Mutating an antibody Fv against a Brevibacillus DUF3310 protein

We began with an antibody Fv, a pair of heavy and light variable domains, that had no reliably predicted position on its target, a DUF3310 domain-containing protein from Brevibacillus. Every structure and binding effect here was inferred by computation, not measured.

Target sequence: MKDEEIEQLRQATQDLEAKLDSFANGILERDQEINRLNEEIGRWQARLEDAVGRLAQYEAEKRSGSVDSIECIDAIFAATTGLTGGQAYSTGAAIEYLWRWSRKGGVEDLRKARWYIDRLIAELEVEAG

Starting design: VH: QVQLQESGPGLVKPSETLSLTCTVSGFSVSKYYNHWVRQAPGKGLEWLGVIDYSGYTWYNTPFTSRLTISVDTSKNQFSLKLSSVTAADTAVYYCARGVPYLLDHWGQGTLVTVSS VL: EIVLTQSPDFQSVTPKEKVTITCRASQSIFGFLHWYQQKPDQSPKLLIKHASKLESGIPSRFSGSGSGTDFTLTINSLEAEDAATYYCQQSLNPLWTFGQGTKLEIK

Here is the predicted structure of the unmutated complex.
């Protein structure tokens, strides 16, 4: 073999090794992303199972003539989705007082609910200005 | 042109009732939250309570049994009564206009001394 | 009761320098934190609302930051007229509280 042919083979070997390293790194990155996505799928599956179970319980209670099948916290969660921390807090507080007033605080709870609504309005007017 | 001015006796005897009036101009007491805050000499600010535009009140916990805040919309005034006072109630008393989250205008303050 | 603890209680400062005052809440108050300035023998004046929004007419050397439990008032390039006591106030619920105050004096 000539010295020039040996050097060409050494270079080709180095290029192949670099390609193998690149493929190995790409596989590792894809495996990590697959693991991340599988964990996310698991979290969404758990949420779906919980939601399905709660819906089934609601429908069973409705068929039996049972009272109210929505909890206050569920109403708060639904109403505050996508709101900022401060807006979510004020909205949730107002909902809680409106939810309970006839069974607990009476008119006083209605006035507290109104205070949080007034604050939410004032907050929004400051942000708009 | 928003202005608030405290008025009332500067000296009150122990066990009696401290009574102050805030006269406002440039706004209606019936459209805002109206607050009382006090400051003992050399001390910090202490929030006492608020009356809303429907006459409902919230009082700071230590004062719930002694404090009454009221409003007179025909005179555009709101008032403070603090019963059974002691030397610990000596302070400068401020009235202030509020929105639901802060106090945007304050009165000048009036010193009330509780002494025999 | 929501306790607001300011730091420091007192500070002697040199004009033109940067000053930082902190307010710590005993529980999260989100952004419901406001700052007031009280000059000697005067009524308090609203300075900063919602942790970081300057009140109209307040010099731009004042700024506020923070959320949750830790809040900061900053004065960039202190002026002699800024000698005052500064108070934080929370409005998470209808029962308000003030911090104990931070007194700034000019050296």
């Amino acid at each position: 073999m000539k010295d020039e042919e040996i050097e060409q083979l050494r270079q080709a070997t180095q290029d192949l090794e670099a390609k193998l390293d690149s493929f190995a790194n790409g596989i590792l990155e894809r495996d990590q992303e697959i693991n991340r996505l599988n964990e996310e799928i698991g979290r969404w599956q758990a949420r779906l199972e919980d939601a399905v179970g709660r819906l089934a319980q609601y429908e069973a209670e409705k068929r039996s003539g049972s009272v109210d099948s929505i909890e206050c916290i569920d109403a708060i969660f639904a109403a505050t989705t996508g709101l900022t921390g401060g807006q979510a807090y004020s909205t949730g507080a107002a909902i809680e007082y409106l939810w309970r007033w006839s069974r607990k605080g009476g008119v006083e709870d209605l006035r507290k609910a109104r205070w949080y609504i007034d604050r939410l309005i004032a907050e929004l007017e400051v942000e708009a200005g | 042109q928003v202005q608030l001015q405290e008025s009332g006796p500067g000296l009150v005897k122990p066990s009696e009732t401290l009574s102050l009036t805030c006269t406002v101009s440039g706004f209606s007491v019936s459209k805002y939250y109206n607050h009382w805050v006090r400051q003992a000499p050399g001390k910090g600010l202490e929030w006492l309570g608020v009356i809303d535009y429907s006459g409902y009140t919230w009082y700071n916990t230590p004062f719930t049994s002694r404090l009454t805040i009221s409003v007179d919309t025909s005179k555009n005034q709101f008032s403070l009564k603090l019963s059974s006072v002691t030397a610990a109630d000596t302070a400068v008393y401020y009235c202030a206009r509020g929105v639901p989250y802060l106090l945007d205008h304050w009165g000048q303050g009036t010193l009330v001394t509780v002494s025999s | 009761e929501i306790v607001l603890t300011q730091s420091p209680d007192f500070q002697s400062v040199t004009p033109k320098e940067k000053v930082t005052i902190t307010c710590r809440a005993s529980q999260s108050i989100f952004g419901f934190l406001h700052w007031y300035q009280q000059k000697p023998d005067q009524s308090p004046k609203l300075l900063i609302k919602h942790a970081s929004k300057l009140e109209s007419g307040i010099p731009s050397r004042f700024s506020g930051s923070g959320s949750g439990t830790d809040f900061t008032l900053t004065i960039n390039s202190l002026e002699a007229e800024d000698a005052a006591t500064y108070y934080c106030q929370q409005s998470l619920n209808p029962l308000w509280t003030f911090g104990q105050g931070t007194k700034l004096e000019i050296k």

Binder residues are labelled heavy or light, and all others belong to the target. Numbering runs sequentially along each chain, not by an antibody scheme. Each step was made on the baseline, the best design up to that point.

1. We started with light L92N, exchanging a hydrophobic leucine in CDR-L3 for a polar amide. Relative to the baseline, the variant was predicted to bind worse, and it was dropped. Neither design had a trustworthy pose, so contacts could not explain why.

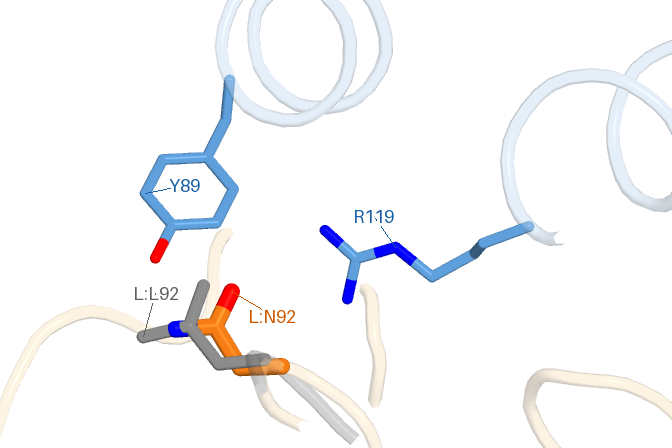
Light L92N is shown with target Y89 and R119, with the old side chain gray, the new one orange and target residues blue. Here and below, any dashes link polar atoms that lie close in one sampled model; some don't hold up in repeat predictions, and the text doesn't count them.

2. Next came heavy P100T in CDR-H3 with light S91G and L92V in CDR-L3, all at positions with no established contacts. After these mutations, the binder was expected to bind more loosely, so the starting design stayed. Losing a proline and adding a glycine may have made the loops floppier, but the pose remained unresolved.

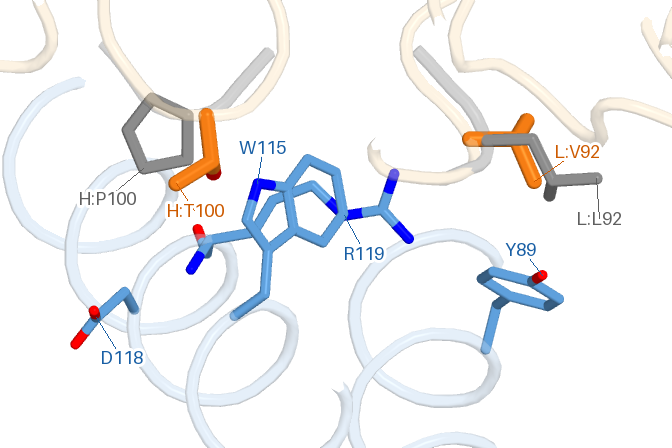
Heavy P100T and light L92V appear with target Y89, W115, D118 and R119, the old binder overlaid on the new pose.

3. Light N93D and P94M changed two CDR-L3 neighbours whose contacts were also unknown. For this variant, predicted affinity rose, and it became the baseline. A defined pose emerged: light D93 hydrogen-bonded to target Y89 and Y116 and leaned on Y89, while light M94 lay against K112 and W115. Carboxylates suit tyrosine hydroxyls, and methionine moulds itself to aromatic rings, so either mutation or both could have helped.

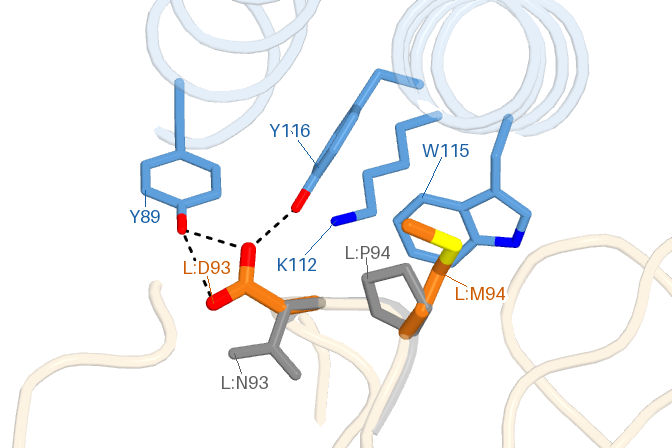
Light N93D and P94M appear with target Y89, K112, W115 and Y116, the old binder overlaid on the new pose.

4. Light M94V shortened the side chain resting on target K112 and W115. It seemed to diminish predicted affinity, and methionine stayed. The variant could no longer be placed reliably, suggesting that short, branched valine lacked the reach for this patch of helix.

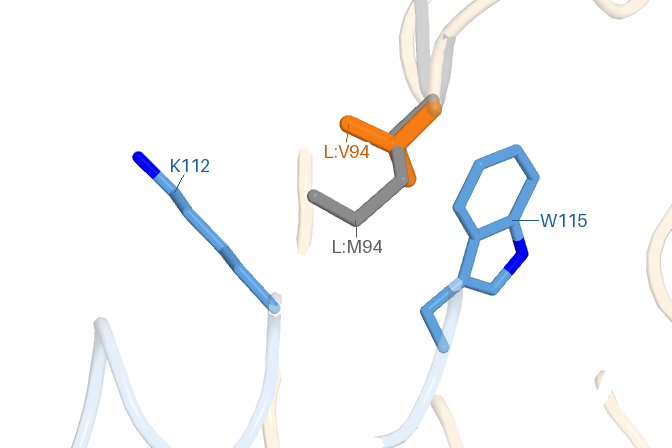
Light M94V is shown with target K112 and W115, the variant superimposed on the earlier pose.

5. Heavy Y56F removed the hydroxyl from a CDR-H2 tyrosine that hydrogen-bonded to target E108 and lay against E108 and R111. This was a predicted gain for binding and was carried forward. The phenylalanine still touched both residues, without the hydrogen bond. Perhaps the ring did the useful work, while the bond never repaid the cost of stripping water from the hydroxyl.

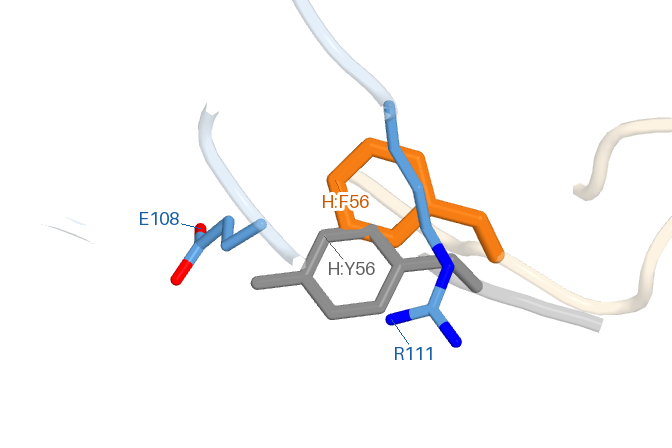
Heavy Y56F is shown beside target E108 and R111.

6. This step combined heavy Y33V in CDR-H1 with heavy S54D and F56D in CDR-H2. Heavy Y33 had touched target W115 and hydrogen-bonded to D118, heavy S54 had hydrogen-bonded to R114, and heavy F56 had covered E108 and R111. In our computational screen, the set was predicted to weaken binding, and it was discarded. The pose shifted, with both aspartates forming salt bridges to R114 and heavy D56 another to R111. However, heavy V33 made no lasting contact, heavy D54 sat near the like-charged D118, and heavy D52 lost its bridge to R114. The new charge pairs apparently did not offset those costs.

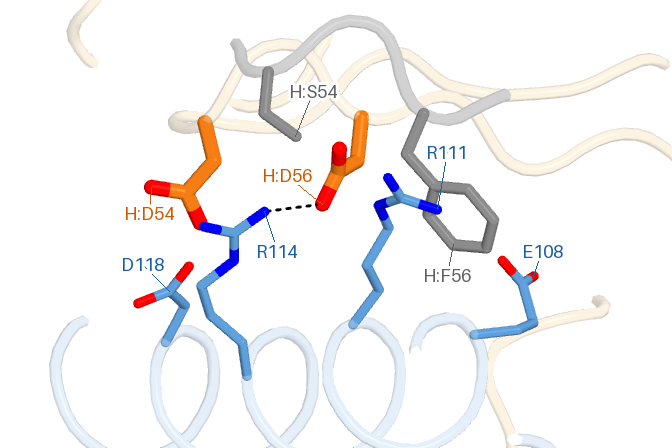
Heavy F56D and S54D are shown with target E108, R111, R114 and D118.

7. Heavy F56Y, over target E108 and R111, came with light L92I, where leucine had rested on Y89 and made a backbone hydrogen bond to R119. Relative to the baseline, the variant was predicted to bind worse and was set aside. The E108 hydrogen bond returned and isoleucine kept leucine's contacts, but light D93 lost its hold on Y89 and Y116. That loss, the restored hydroxyl, or both may have been responsible.

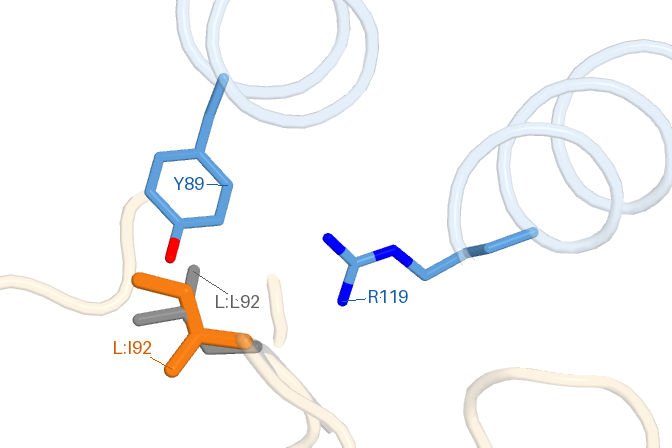
Light L92I is shown with target Y89 and R119.

8. Heavy Y33D replaced the tyrosine that met target W115 and hydrogen-bonded to D118. Afterwards, the binder was expected to bind far more loosely, so tyrosine stayed. No dependable pose remained. Aspartate presumably gave up aromatic packing while bringing a negative charge toward D118.

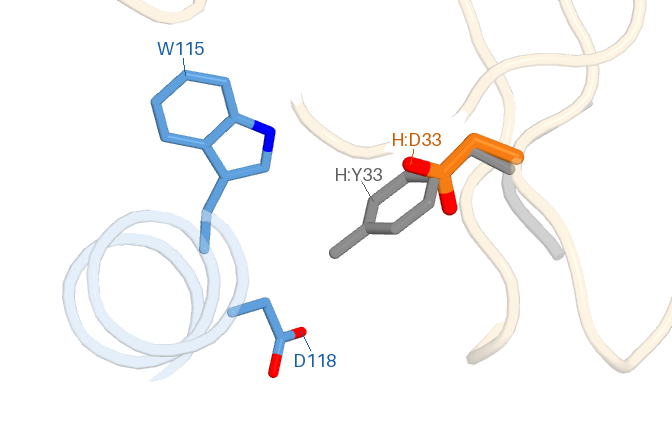
Heavy Y33D is shown with target W115 and D118.

9. Heavy V99R and Y101N in CDR-H3 came with light F32Y in CDR-L1. Heavy V99 had made no consistent contact, heavy Y101 had touched target R119 and A122, and light F32 had lain against G86, R119 and E123. Computed affinity rose, and all three entered the baseline. Light Y32 kept the ring's packing and added hydrogen bonds to S90, E123 and the G86 backbone. Heavy N101 touched only R119, and heavy R99 had no regular partner. The new hydroxyl was a plausible cause, though it was never tested alone.

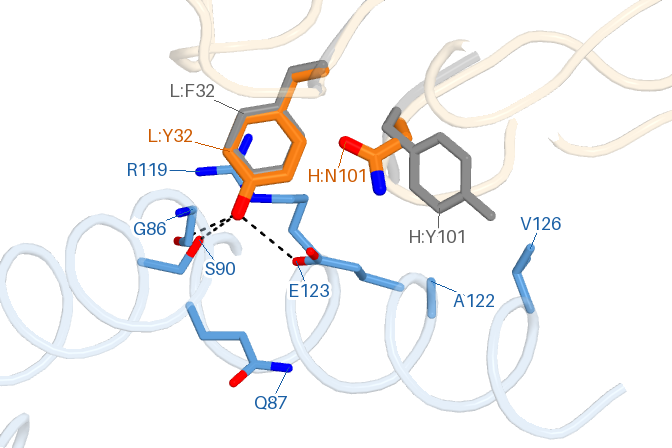
Light F32Y and heavy Y101N appear with target G86, Q87, S90, R119, A122, E123 and V126.

10. Heavy F56Y and light M94P restored two starting residues, where phenylalanine had contacted target E108 and R111, and methionine K112 and W115. The pair seemed to diminish predicted affinity sharply and was rejected. The pose became uncertain, as in step 4, consistent with methionine serving as an anchor, although the tyrosine may have shared the blame.

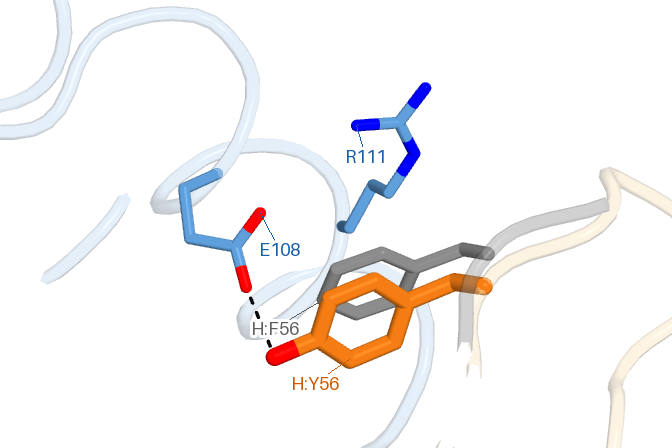
Heavy F56Y is shown with target E108 and R111.

11. Light S91D put a charge on a CDR-L3 residue whose backbone hydrogen-bonded to target R119. It was a modelled gain for binding and was kept. Aspartate preserved that bond and added a salt bridge to R119, the likeliest reason. CDR-H3 contacts changed too: heavy R99 paired with E125, and heavy P100 settled against W115 while losing its backbone bond there and its contact with A122.

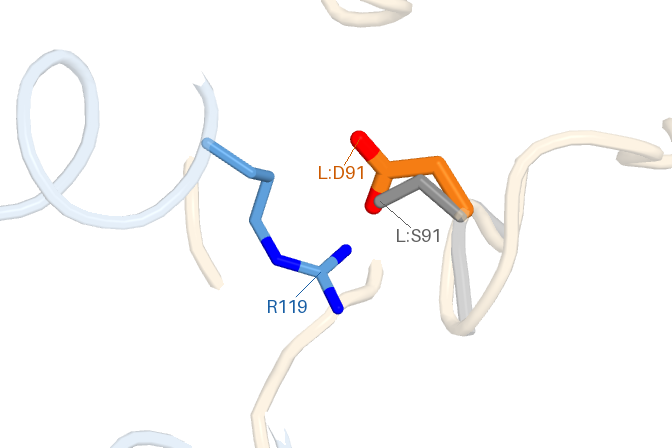
Light S91D appears with target R119, the old binder overlaid on the new pose.

12. Heavy D52E lengthened the CDR-H2 acid that formed a salt bridge with target R114. It was predicted to leave binding about unchanged, so aspartate remained. The bridge survived, and heavy W58 picked up contact with W115. The flexible arginine could apparently accommodate either length.

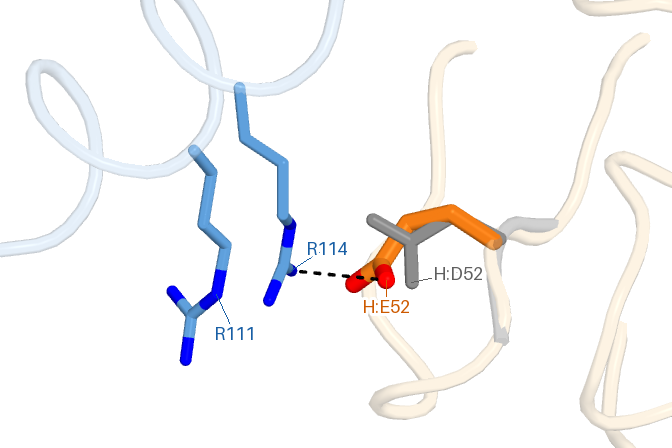
Heavy D52E is shown with target R111 and R114.

13. Heavy F56Y, at target E108 and R111, was now paired with light L92G, removing the side chain that lay on Y89. Relative to the baseline, this variant was predicted to bind much worse and was dropped. Tyrosine again bonded to E108, and glycine kept the backbone bond to R119. But Y89 lost both the leucine's packing and its hydrogen bond with light D93, which plausibly compounded the tyrosine's cost.

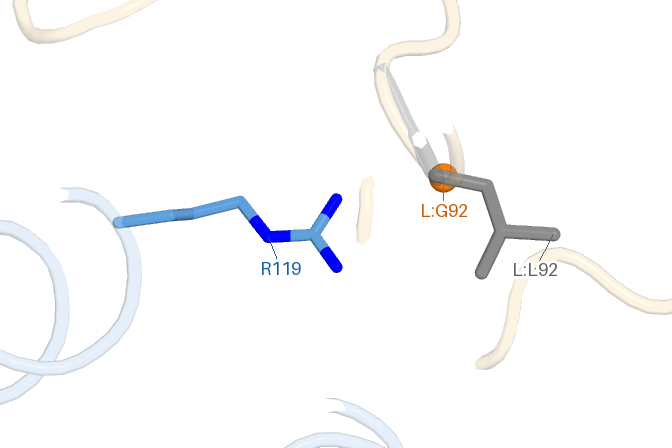
Light L92G appears with target R119, the old binder overlaid on the new pose.

14. Light L92S changed only that leucine, with its Y89 packing and backbone bond to R119. After this mutation, the binder was expected to bind more loosely, and leucine stayed. Serine merely grazed target Y89, W115 and Y116, suggesting that a small polar group could not replace hydrophobic bulk here.

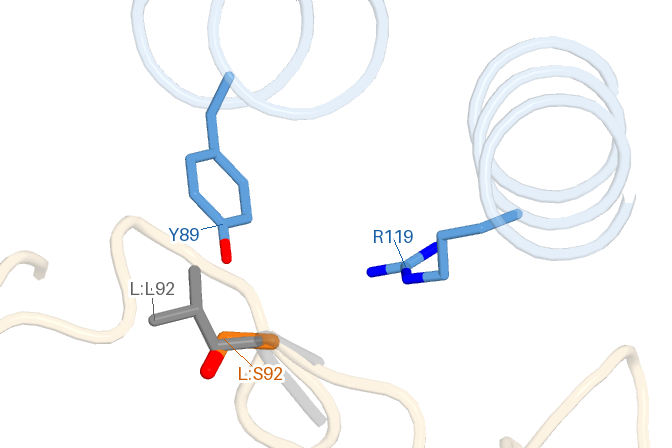
Light L92S is shown with target Y89 and R119.

15. Light F30R and Y32R exchanged two CDR-L1 rings for arginines. Light F30 had covered target G85, G86 and Y89, while light Y32 had engaged G86, S90, R119 and E123. Predicted affinity fell steeply, and the baseline stood. No clear pose emerged. Glycines leave the helix backbone exposed, and flat rings probably suited that surface better than flexible, charged chains.

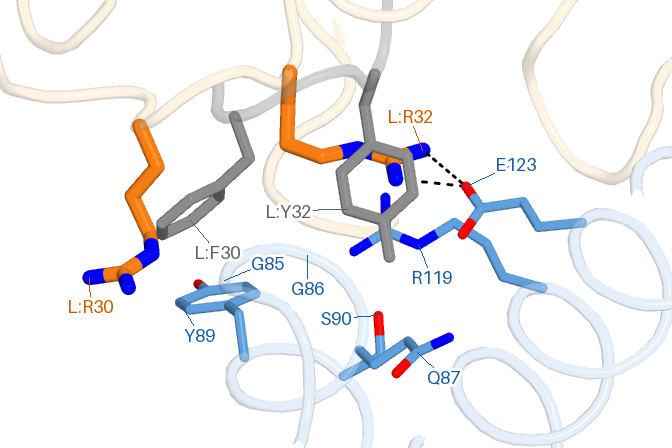
Light F30R and Y32R appear with target G85, G86, Q87, Y89, S90, R119 and E123.

The best design overall came from step 11, carrying heavy Y56F, V99R and Y101N with light F32Y, S91D, N93D and P94M. It was predicted to bind far better than the start, with moderate confidence in its interface.

Final design: VH: QVQLQESGPGLVKPSETLSLTCTVSGFSVSKYYNHWVRQAPGKGLEWLGVIDYSGFTWYNTPFTSRLTISVDTSKNQFSLKLSSVTAADTAVYYCARGRPNLLDHWGQGTLVTVSS VL: EIVLTQSPDFQSVTPKEKVTITCRASQSIFGYLHWYQQKPDQSPKLLIKHASKLESGIPSRFSGSGSGTDFTLTINSLEAEDAATYYCQQDLDMLWTFGQGTKLEIK

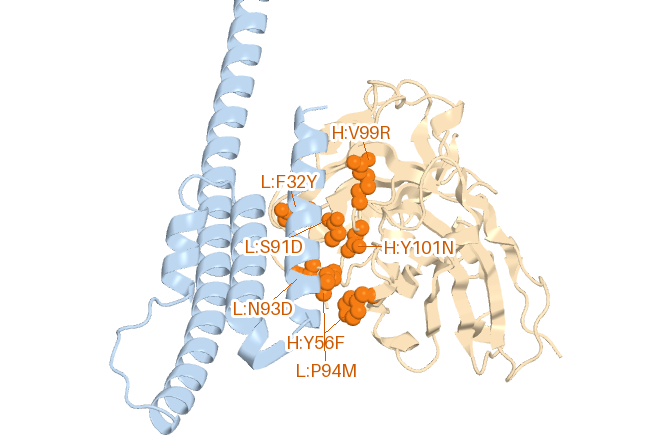
The final complex is shown with the target pale blue, the binder pale orange and side chains that differ from the start as orange spheres.

So what did this target want? The predictions favored aromatic and hydrophobic side chains against its helices: light F30 and Y32 around target G86, light L92 on Y89, light M94 and heavy Y33 on W115, and heavy F56 over E108 and R111.

Around that packing, they favored matched polar groups: an acid at light 91 for R119, either acid at heavy 52 for R114, and hydrogen bonds from light D93 to Y89 and Y116, light Y32 to S90 and E123, and heavy Y33 to D118. They disfavored trading interface rings for charges, placing acids near D118, replacing light L92 or M94 with the alternatives tried, and restoring the hydroxyl at heavy 56.